# Tuning an antibody against a bacteriocin immunity protein

The target is a bacteriocin immunity protein from Bacillota: MRNGGQLTSQEFEEIKMLACKAIRASNKKSAEPFIKRLDFMQKTLDIEPYKRNVLAELVSYVSAASGRVSDKEHWIGAVNQSLFKLEPSSEDIGEMI

The starting binder is an antibody Fv: VH: QVQLVQSGAEVKKPGASVKVSCKASGYTFTSSYIHWVRQAPGQGLEWMGYINPDSGGTSYHQNFKDRVTMTRDTSISTAYMELSRLRSDDTAVYYCARSRLYGSPFGPFDIWGQGTTVTVSS VL: DIVMSQSPSSLSASVGDRVTITCKSSQSLSLSNLIFSYLAWYQQKPGKSPKLLIYWGDMLRSGVPDRFSGSGSGTDFTLTISSLQPEDFATYYCQQYYRGPTFGQGTKLEIK

This is the structural model for those sequences.
Amino acid sequence: MRNGGQLTSQEFEEIKMLACKAIRASNKKSAEPFIKRLDFMQKTLDIEPYKRNVLAELVSYVSAASGRVSDKEHWIGAVNQSLFKLEPSSEDIGEMI
Amino acid sequence: QVQLVQSGAEVKKPGASVKVSCKASGYTFTSSYIHWVRQAPGQGLEWMGYINPDSGGTSYHQNFKDRVTMTRDTSISTAYMELSRLRSDDTAVYYCARSRLYGSPFGPFDIWGQGTTVTVSS
Amino acid sequence: DIVMSQSPSSLSASVGDRVTITCKSSQSLSLSNLIFSYLAWYQQKPGKSPKLLIYWGDMLRSGVPDRFSGSGSGTDFTLTISSLQPEDFATYYCQQYYRGPTFGQGTKLEIK
Repeated sequence: MRNGGQLTSQEFEEIKMLACKAIRASNKKSAEPFIKRLDFMQKTLDIEPYKRNVLAELVSYVSAASGRVSDKEHWIGAVNQSLFKLEPSSEDIGEMI
Repeated sequence: QVQLVQSGAEVKKPGASVKVSCKASGYTFTSSYIHWVRQAPGQGLEWMGYINPDSGGTSYHQNFKDRVTMTRDTSISTAYMELSRLRSDDTAVYYCARSRLYGSPFGPFDIWGQGTTVTVSS
Repeated sequence: DIVMSQSPSSLSASVGDRVTITCKSSQSLSLSNLIFSYLAWYQQKPGKSPKLLIYWGDMLRSGVPDRFSGSGSGTDFTLTISSLQPEDFATYYCQQYYRGPTFGQGTKLEIK
């Protein structure tokens, strides 16, 4: 596996940027290109199975958080939880438990 | 329609206890945390604690842990907050509020009850 | 507890004014591996319960007018009302939910 099956810094930042743009889009139609790019990354990146599964969850949660949805704050929470699983911060590990 | 409906106003004497109820409707009661927040007259908001309605597990702010008990009855989708050994400075409006499951157990609070006025006077 | 300091404590303004309220936390509410900050803004009118306006730092709750906006990161956050309306005269609170929740002391917004 390239990079030991881990996300590169550039890959992780792109995932965050796409998630952010999808969630901030004014409607589901405007969010769709960013969600599709996330889905493409989930399917094509050379990453370990655990990271691939977490990324699949992230794509689903970003889709649920996009557009005018009644519980958007809940799904954004799920997105943040998935981001922590993809790239845990050592500075924050004890505080997330 | 998602809502939290609280029990009515209470007038108590110092040293008594009060138990306020908070009935949830329009969502799955056990899928969200219930918090209690109070507001003394003319003052800001003070968090007291939360209950996880699924497990019954609680977390109390240090200032209240000796006097507060939070419980729930899942069969009627109702949370309760009991504050004992009341003092005049416990006079406040007591709110229940919901936070969602994902992210943080500590908020944000997307739905609030209407508030319950508790007056403690001799 | 994480201390939340709001400024100003009170503010007089006219309909149509741009209003800015600030909130400073004693610890960062923004994590490097996350997108959104653990910060909410509430509006409270006399005799009413608080109403969530802004969550995750800068996300506008559905049904809240878009003249309200949140900004900031780290320890410094801002609520902005771009053109004040008569119904906006209220008390505003920031709240952190990174740890045990704490609120700012409130900002009372009054008609001039």

Binder residues are labelled HC (heavy chain) or LC (light chain), and unlabelled residues belong to the target. Numbering runs sequentially along each chain, without an antibody scheme.

The site is largely helical. LC I35 and LC F36, in CDR-L1, cover a hydrophobic patch that includes C20, I23, I76 and L83. CDR-L2 and CDR-H3 meet around E73, while CDR-L1 and CDR-L3 reach the target's acidic tail.

All structures here are predicted, and each outcome reflects a comparison of computed scores, not an experiment. Every step mutates the best design so far, called the reference.

## 1. HC G103S/HC D110K/LC D58G

HC G103 grazes G77, HC D110 sits against the similarly charged E73, and LC D58 forms a salt bridge with R24. The variant ranks worse than the start. It cannot be placed reliably on the target, so blaming the removed salt bridge is only a guess.

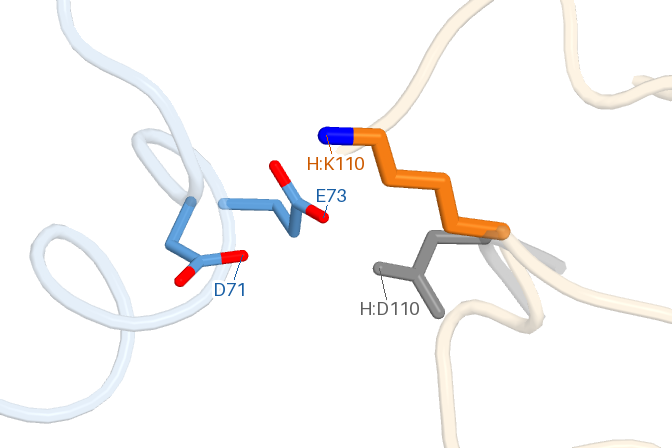
HC D110K near D71 and E73, with the old side chain gray, the new one orange and target residues blue. Here and below, any dashes link polar atoms that lie close in one sampled model; the text goes by what most predictions agree on, which may be fewer bonds.

## 2. HC S104W/LC R61K/LC Y98R

HC S104 and LC R61 have no consistent contacts, and LC Y98 only brushes D92. Predicted binding is greatly improved, making this the reference.

HC W104 lies against I93 and M96. LC K61 forms a salt bridge with E73 and a hydrogen bond to the S70 backbone, while LC R98 bonds to the D92 backbone. Both hydrophobic burial and polar pairing plausibly help, though their shares cannot be separated.

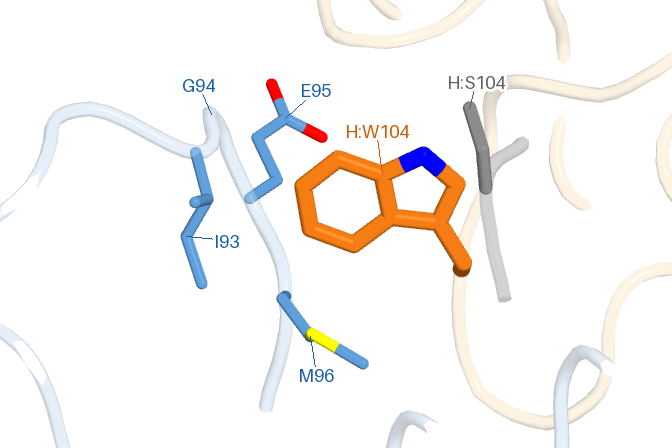
HC S104W beside I93, G94, E95 and M96.

## 3. LC L34M/LC Y55V/LC K61R

LC L34 touches N80, L83 and F84, LC Y55 rests on K72 and E73, and LC K61 holds S70 and E73. Predicted binding is essentially unchanged, and the reference stays. The replacements give up L83, K72 and S70 respectively, but their surviving contacts, including the E73 salt bridge, may suffice.

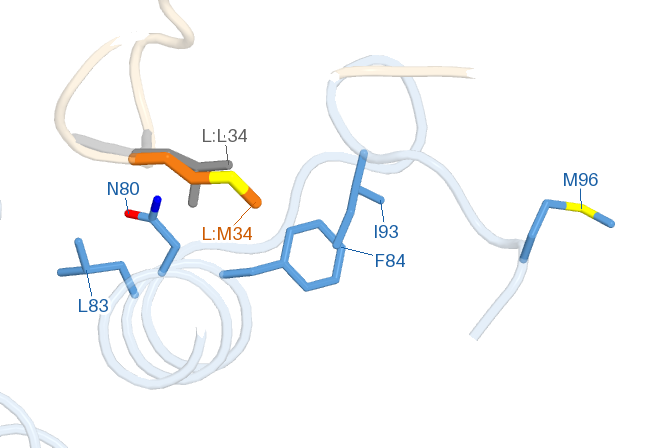
LC L34M near N80, L83 and F84.

## 4. HC D54N/LC N33S

HC D54 has no regular partner, while LC N33 touches F12 and S89 and hydrogen-bonds to the E87 backbone. The pair scores far below the reference. HC N54 remains unengaged and LC S33 keeps only F12, suggesting a looser hold on the target's tail in this design.

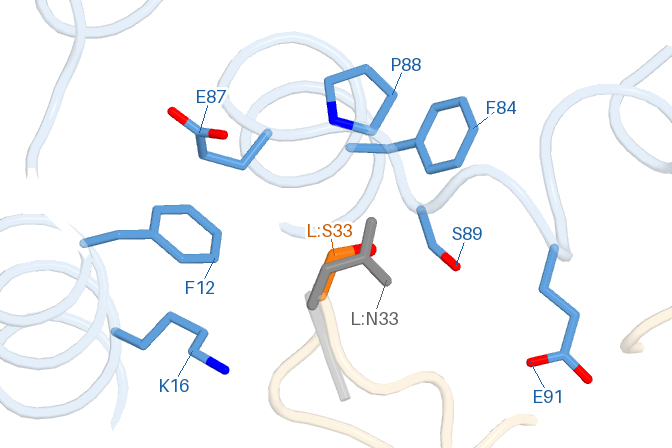
LC N33S near F12, E87 and S89.

## 5. HC L101A/LC Y38G/LC Y55R

HC L101 skims H74, LC Y38 skims N80, and LC Y55 lies on K72 and E73. The result is far inferior by the score and has no dependable pose. Trimming two side chains and charging a third may remove support for the binding loops.

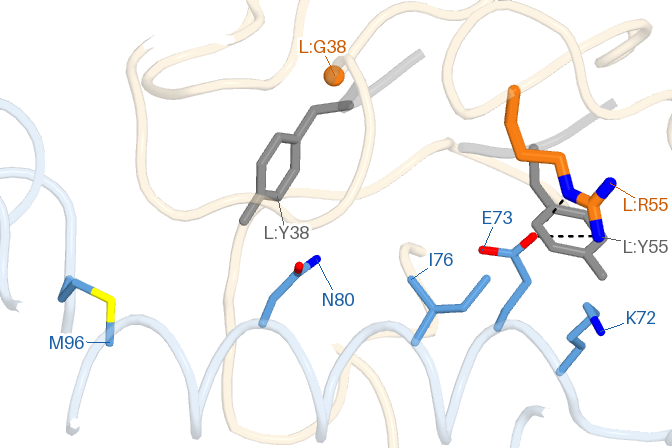
LC Y55R and LC Y38G with K72, E73, I76 and N80.

## 6. HC L101K/LC S32P

HC L101 grazes H74. LC S32 hydrogen-bonds to K16 and E91 through its backbone, and to E91 through its hydroxyl. Predicted binding is reduced.

HC K101 gains a backbone bond to H74, but LC P32 keeps only the K16 bond. Proline has neither a hydroxyl nor a backbone NH, which could explain losing E91.

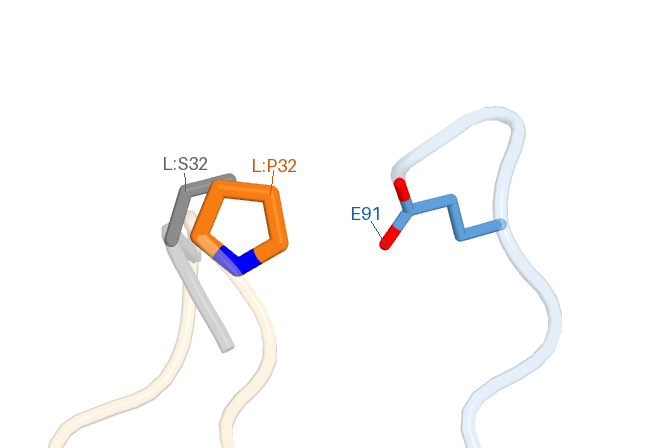
LC S32P next to E91.

## 7. HC G103M/LC S32D

HC G103 lightly contacts Q81, M96 and I97, and LC S32 bonds to K16 and E91. This variant ranks much worse. HC M103 reaches A78 and Q81, but LC D32 loses E91. Repulsion between the two acids is one possible cause, and the loss of a flexible glycine another.

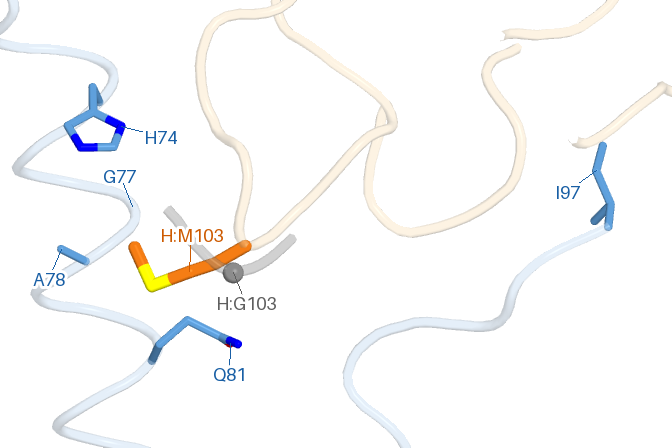
HC G103M near G77, A78 and Q81.

## 8. LC S32I/LC I35Q/LC F36L

LC S32 bonds to K16 and E91. LC I35 nestles among K16, C20, V79 and L83, its backbone bonded to N80, and LC F36 covers C20, I23, R24 and I76. The mutations are predicted to destabilize the complex severely.

The binder shifts: LC I32 disengages, LC Q35 makes a backbone bond to R24, and LC L36 retains only R24 and I76. Polar glutamine and smaller leucine probably cover the hydrophobic patch poorly.

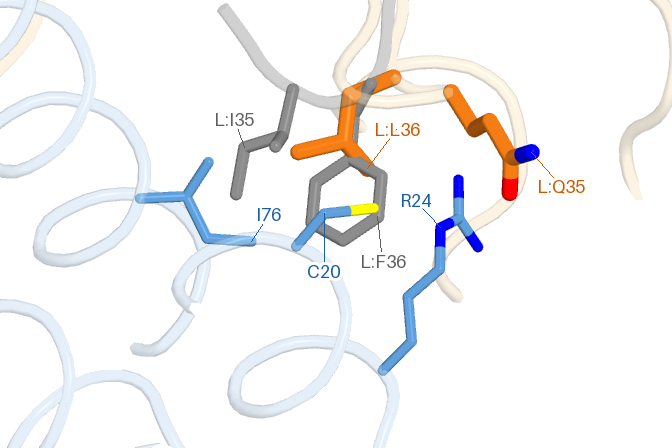
LC I35Q and LC F36L with C20, R24 and I76, the old binder overlaid on the new pose.

## 9. HC S55D/LC N33S/LC Y38F

HC S55 has no stable contact, LC N33 engages F12, E87 and S89, and LC Y38 brushes N80. The design scores above the reference and replaces it.

LC S33 now hydrogen-bonds to S89, while the other two positions gain no contacts. Elsewhere, HC W104 picks up N80 and LC M59 picks up I23. Since LC N33S also appears in step 4, its effect may depend on the accompanying mutations.

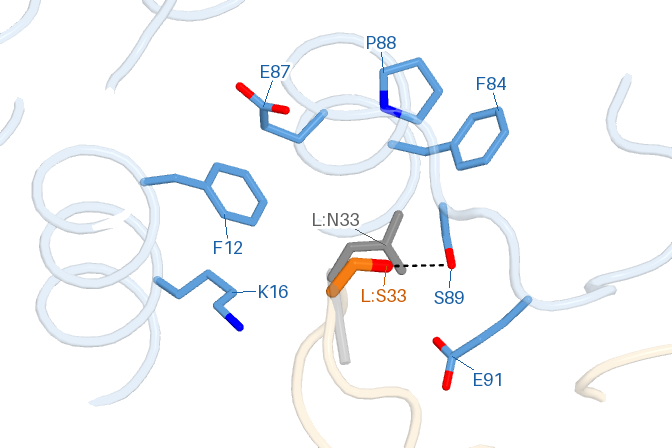
LC N33S among F12, E87, S89 and E91.

## 10. HC Y102W/LC L31W

HC Y102 shares a backbone hydrogen bond with A78, and LC L31 leans on E91 and I93. Predicted binding is sharply reduced.

HC W102 meets H74, and LC W31 meets F84, D92 and M96. However, HC G103 and HC W104 both lose Q81, suggesting that the added bulk displaces useful neighbours.

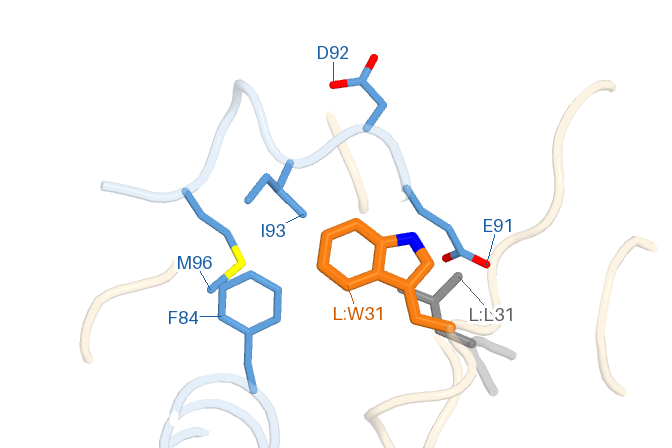
LC L31W near F84, D92, I93 and M96.

## 11. HC Y33S/LC S33V/LC K61R

HC Y33 lacks a steady partner, LC S33 bonds to S89, and LC K61 holds S70 and E73. The variant is inferior by the score. LC V33 touches F12 and S89 but has no hydroxyl to offer, and neither HC S33 nor LC R61 engages. The missing polar bonds are a likely cost.

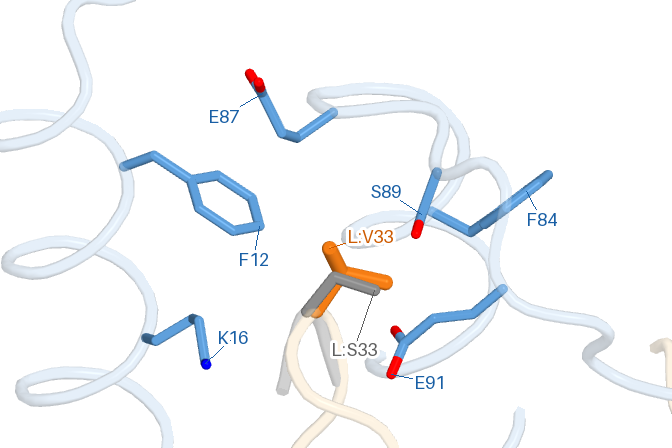
LC S33V near F12, E87 and S89.

## 12. LC F36Y/LC M59G/LC K61R

LC F36 covers C20, I23, R24 and I76, LC M59 adjoins I23 and I76, and LC K61 holds S70 and E73. This set ranks far worse.

LC Y36 loses C20, LC G59 loses both partners, and LC R61 merely grazes E73. Thinner hydrophobic cover and a broken salt bridge probably add up.

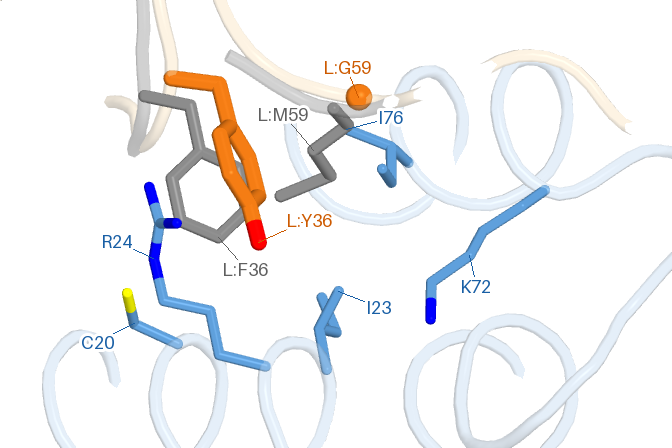
LC F36Y and LC M59G with C20, I23, R24 and I76.

## 13. HC N52D/HC F106E/LC F38V

HC N52 makes no lasting contact, HC F106 skims I93 and E95, and LC F38 skims N80. The variant scores about level with the reference, which is kept. HC D52 brushes M96, HC E106 brushes G94 and E95, and LC V38 is unengaged. Such marginal contacts may explain the tolerance.

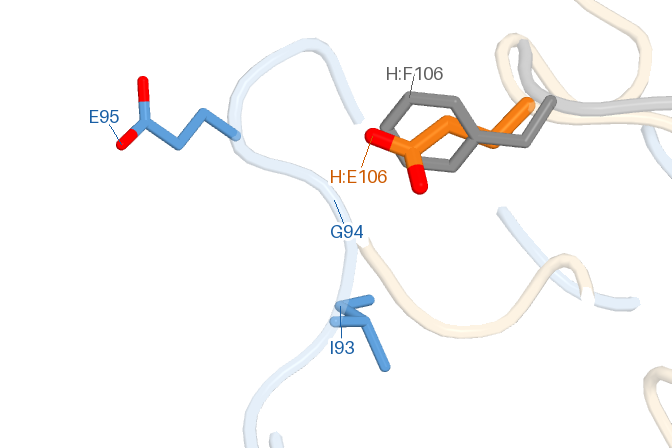
HC F106E beside I93, G94 and E95.

## 14. HC Y33N/HC L101K/LC K61R

HC Y33 has no regular partner, HC L101 grazes Q81, and LC K61 bonds to S70 and E73. Predicted binding is greatly reduced. None of the new residues holds the target, and LC F36 loses C20 and R24, so the disturbance seems to extend to the hydrophobic patch.

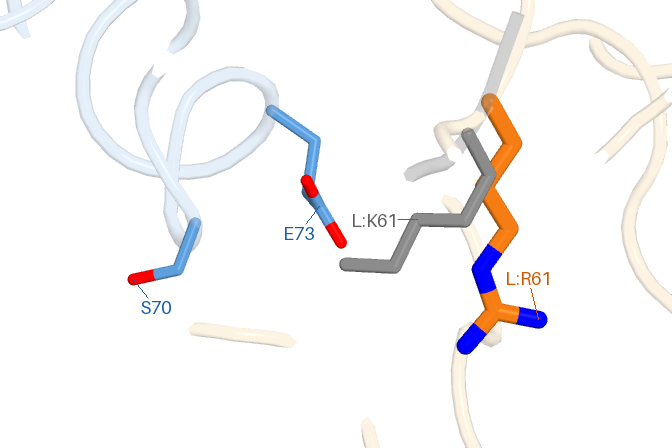
LC K61R near S70 and E73.

## 15. HC N52L/HC G103L

HC N52 is unengaged, while the HC G103 backbone hydrogen-bonds to Q81. The pair scores far below the reference.

HC L52 finds no partner, and HC L103 touches Q81 and M96 without that bond. Serine, methionine and leucine at HC 103 all appear in poorer designs, suggesting that the loop prefers glycine, though none is tested alone.

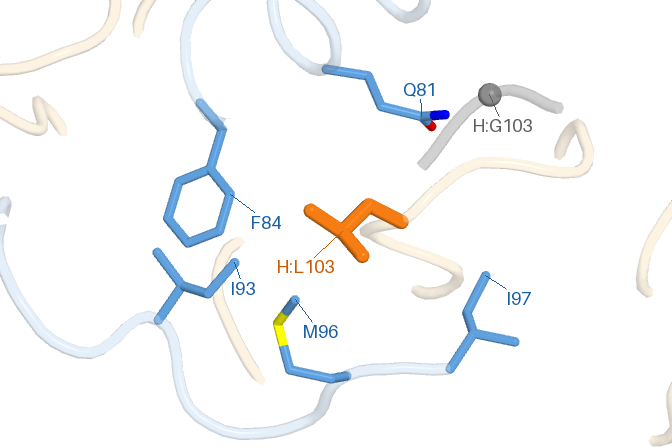
HC G103L near Q81 and M96, the old binder overlaid on the new pose.

## 16. HC R100L/LC L31I/LC I35W

HC R100 rests on H74 and LC L31 on E91 and I93. LC I35 sits among K16, C20, V79 and L83 and bonds to N80. The mutations are predicted to destabilize the complex greatly. No trustworthy pose emerges to show why, but tryptophan may be too large for the space isoleucine fills.

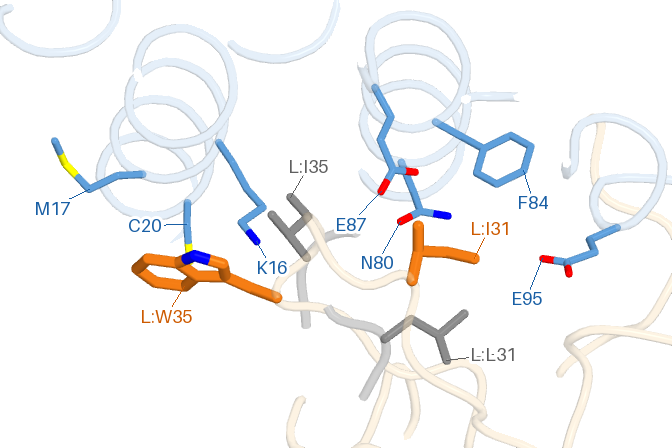
LC I35W and LC L31I with K16, C20, N80 and F84.

## 17. HC D54N/HC D110S

HC D54 has no consistent contact, and HC D110 places its negative charge close to E73. The variant is superior by the score and becomes the reference.

HC S110 hydrogen-bonds to E73, while HC N54 still has no partner. Trading repulsion for a hydrogen bond is the likeliest explanation, although the two mutations are not separated.

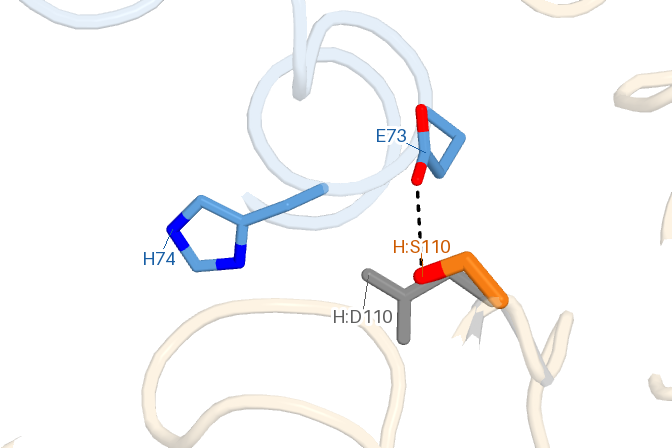
HC D110S beside E73 and H74.

## The resulting design

The best design carries the mutations of steps 2, 9 and 17: HC D54N/HC S55D/HC S104W/HC D110S and LC N33S/LC Y38F/LC R61K/LC Y98R. It ranks far better than the start. It also contains both mutations from step 4, so a poor result in one background need not rule them out in another.

Its sequence is: VH: QVQLVQSGAEVKKPGASVKVSCKASGYTFTSSYIHWVRQAPGQGLEWMGYINPNDGGTSYHQNFKDRVTMTRDTSISTAYMELSRLRSDDTAVYYCARSRLYGWPFGPFSIWGQGTTVTVSS VL: DIVMSQSPSSLSASVGDRVTITCKSSQSLSLSSLIFSFLAWYQQKPGKSPKLLIYWGDMLKSGVPDRFSGSGSGTDFTLTISSLQPEDFATYYCQQYRRGPTFGQGTKLEIK

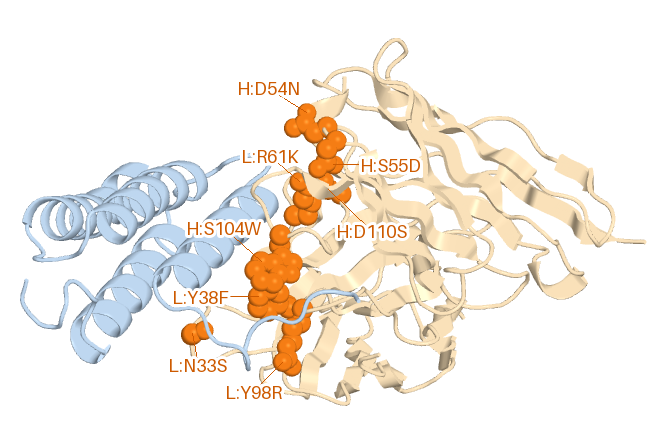
The final complex, with the target pale blue, the binder pale orange and side chains that differ from the start as orange spheres.

## What this target wants

Because mutations are tested in groups, these preferences are inferences. The predictions favor well-fitted hydrophobic side chains over C20, I23, I76, V79 and L83, supplied by LC I35, LC F36, LC W56 and LC M59. They also favor a large aromatic at HC 104, against N80, Q81 and I93.

Around E73, the preferred partners are lysine at LC 61 and a small, neutral hydrogen-bond donor at HC 110. Arginine at LC 61 makes the salt bridge less reliably. The best model also keeps HC G103 bonded to Q81, LC S32 bonded to K16, and salt bridges from LC D58 to R24 and HC R100 to D71.

Designs score lower when they add bulk at HC 102, HC 103 or LC 31, replace LC S32, put a polar or oversized residue at LC 35, or strip the side chain from LC 58 or LC 59. LC 34 and HC 106 appear more forgiving.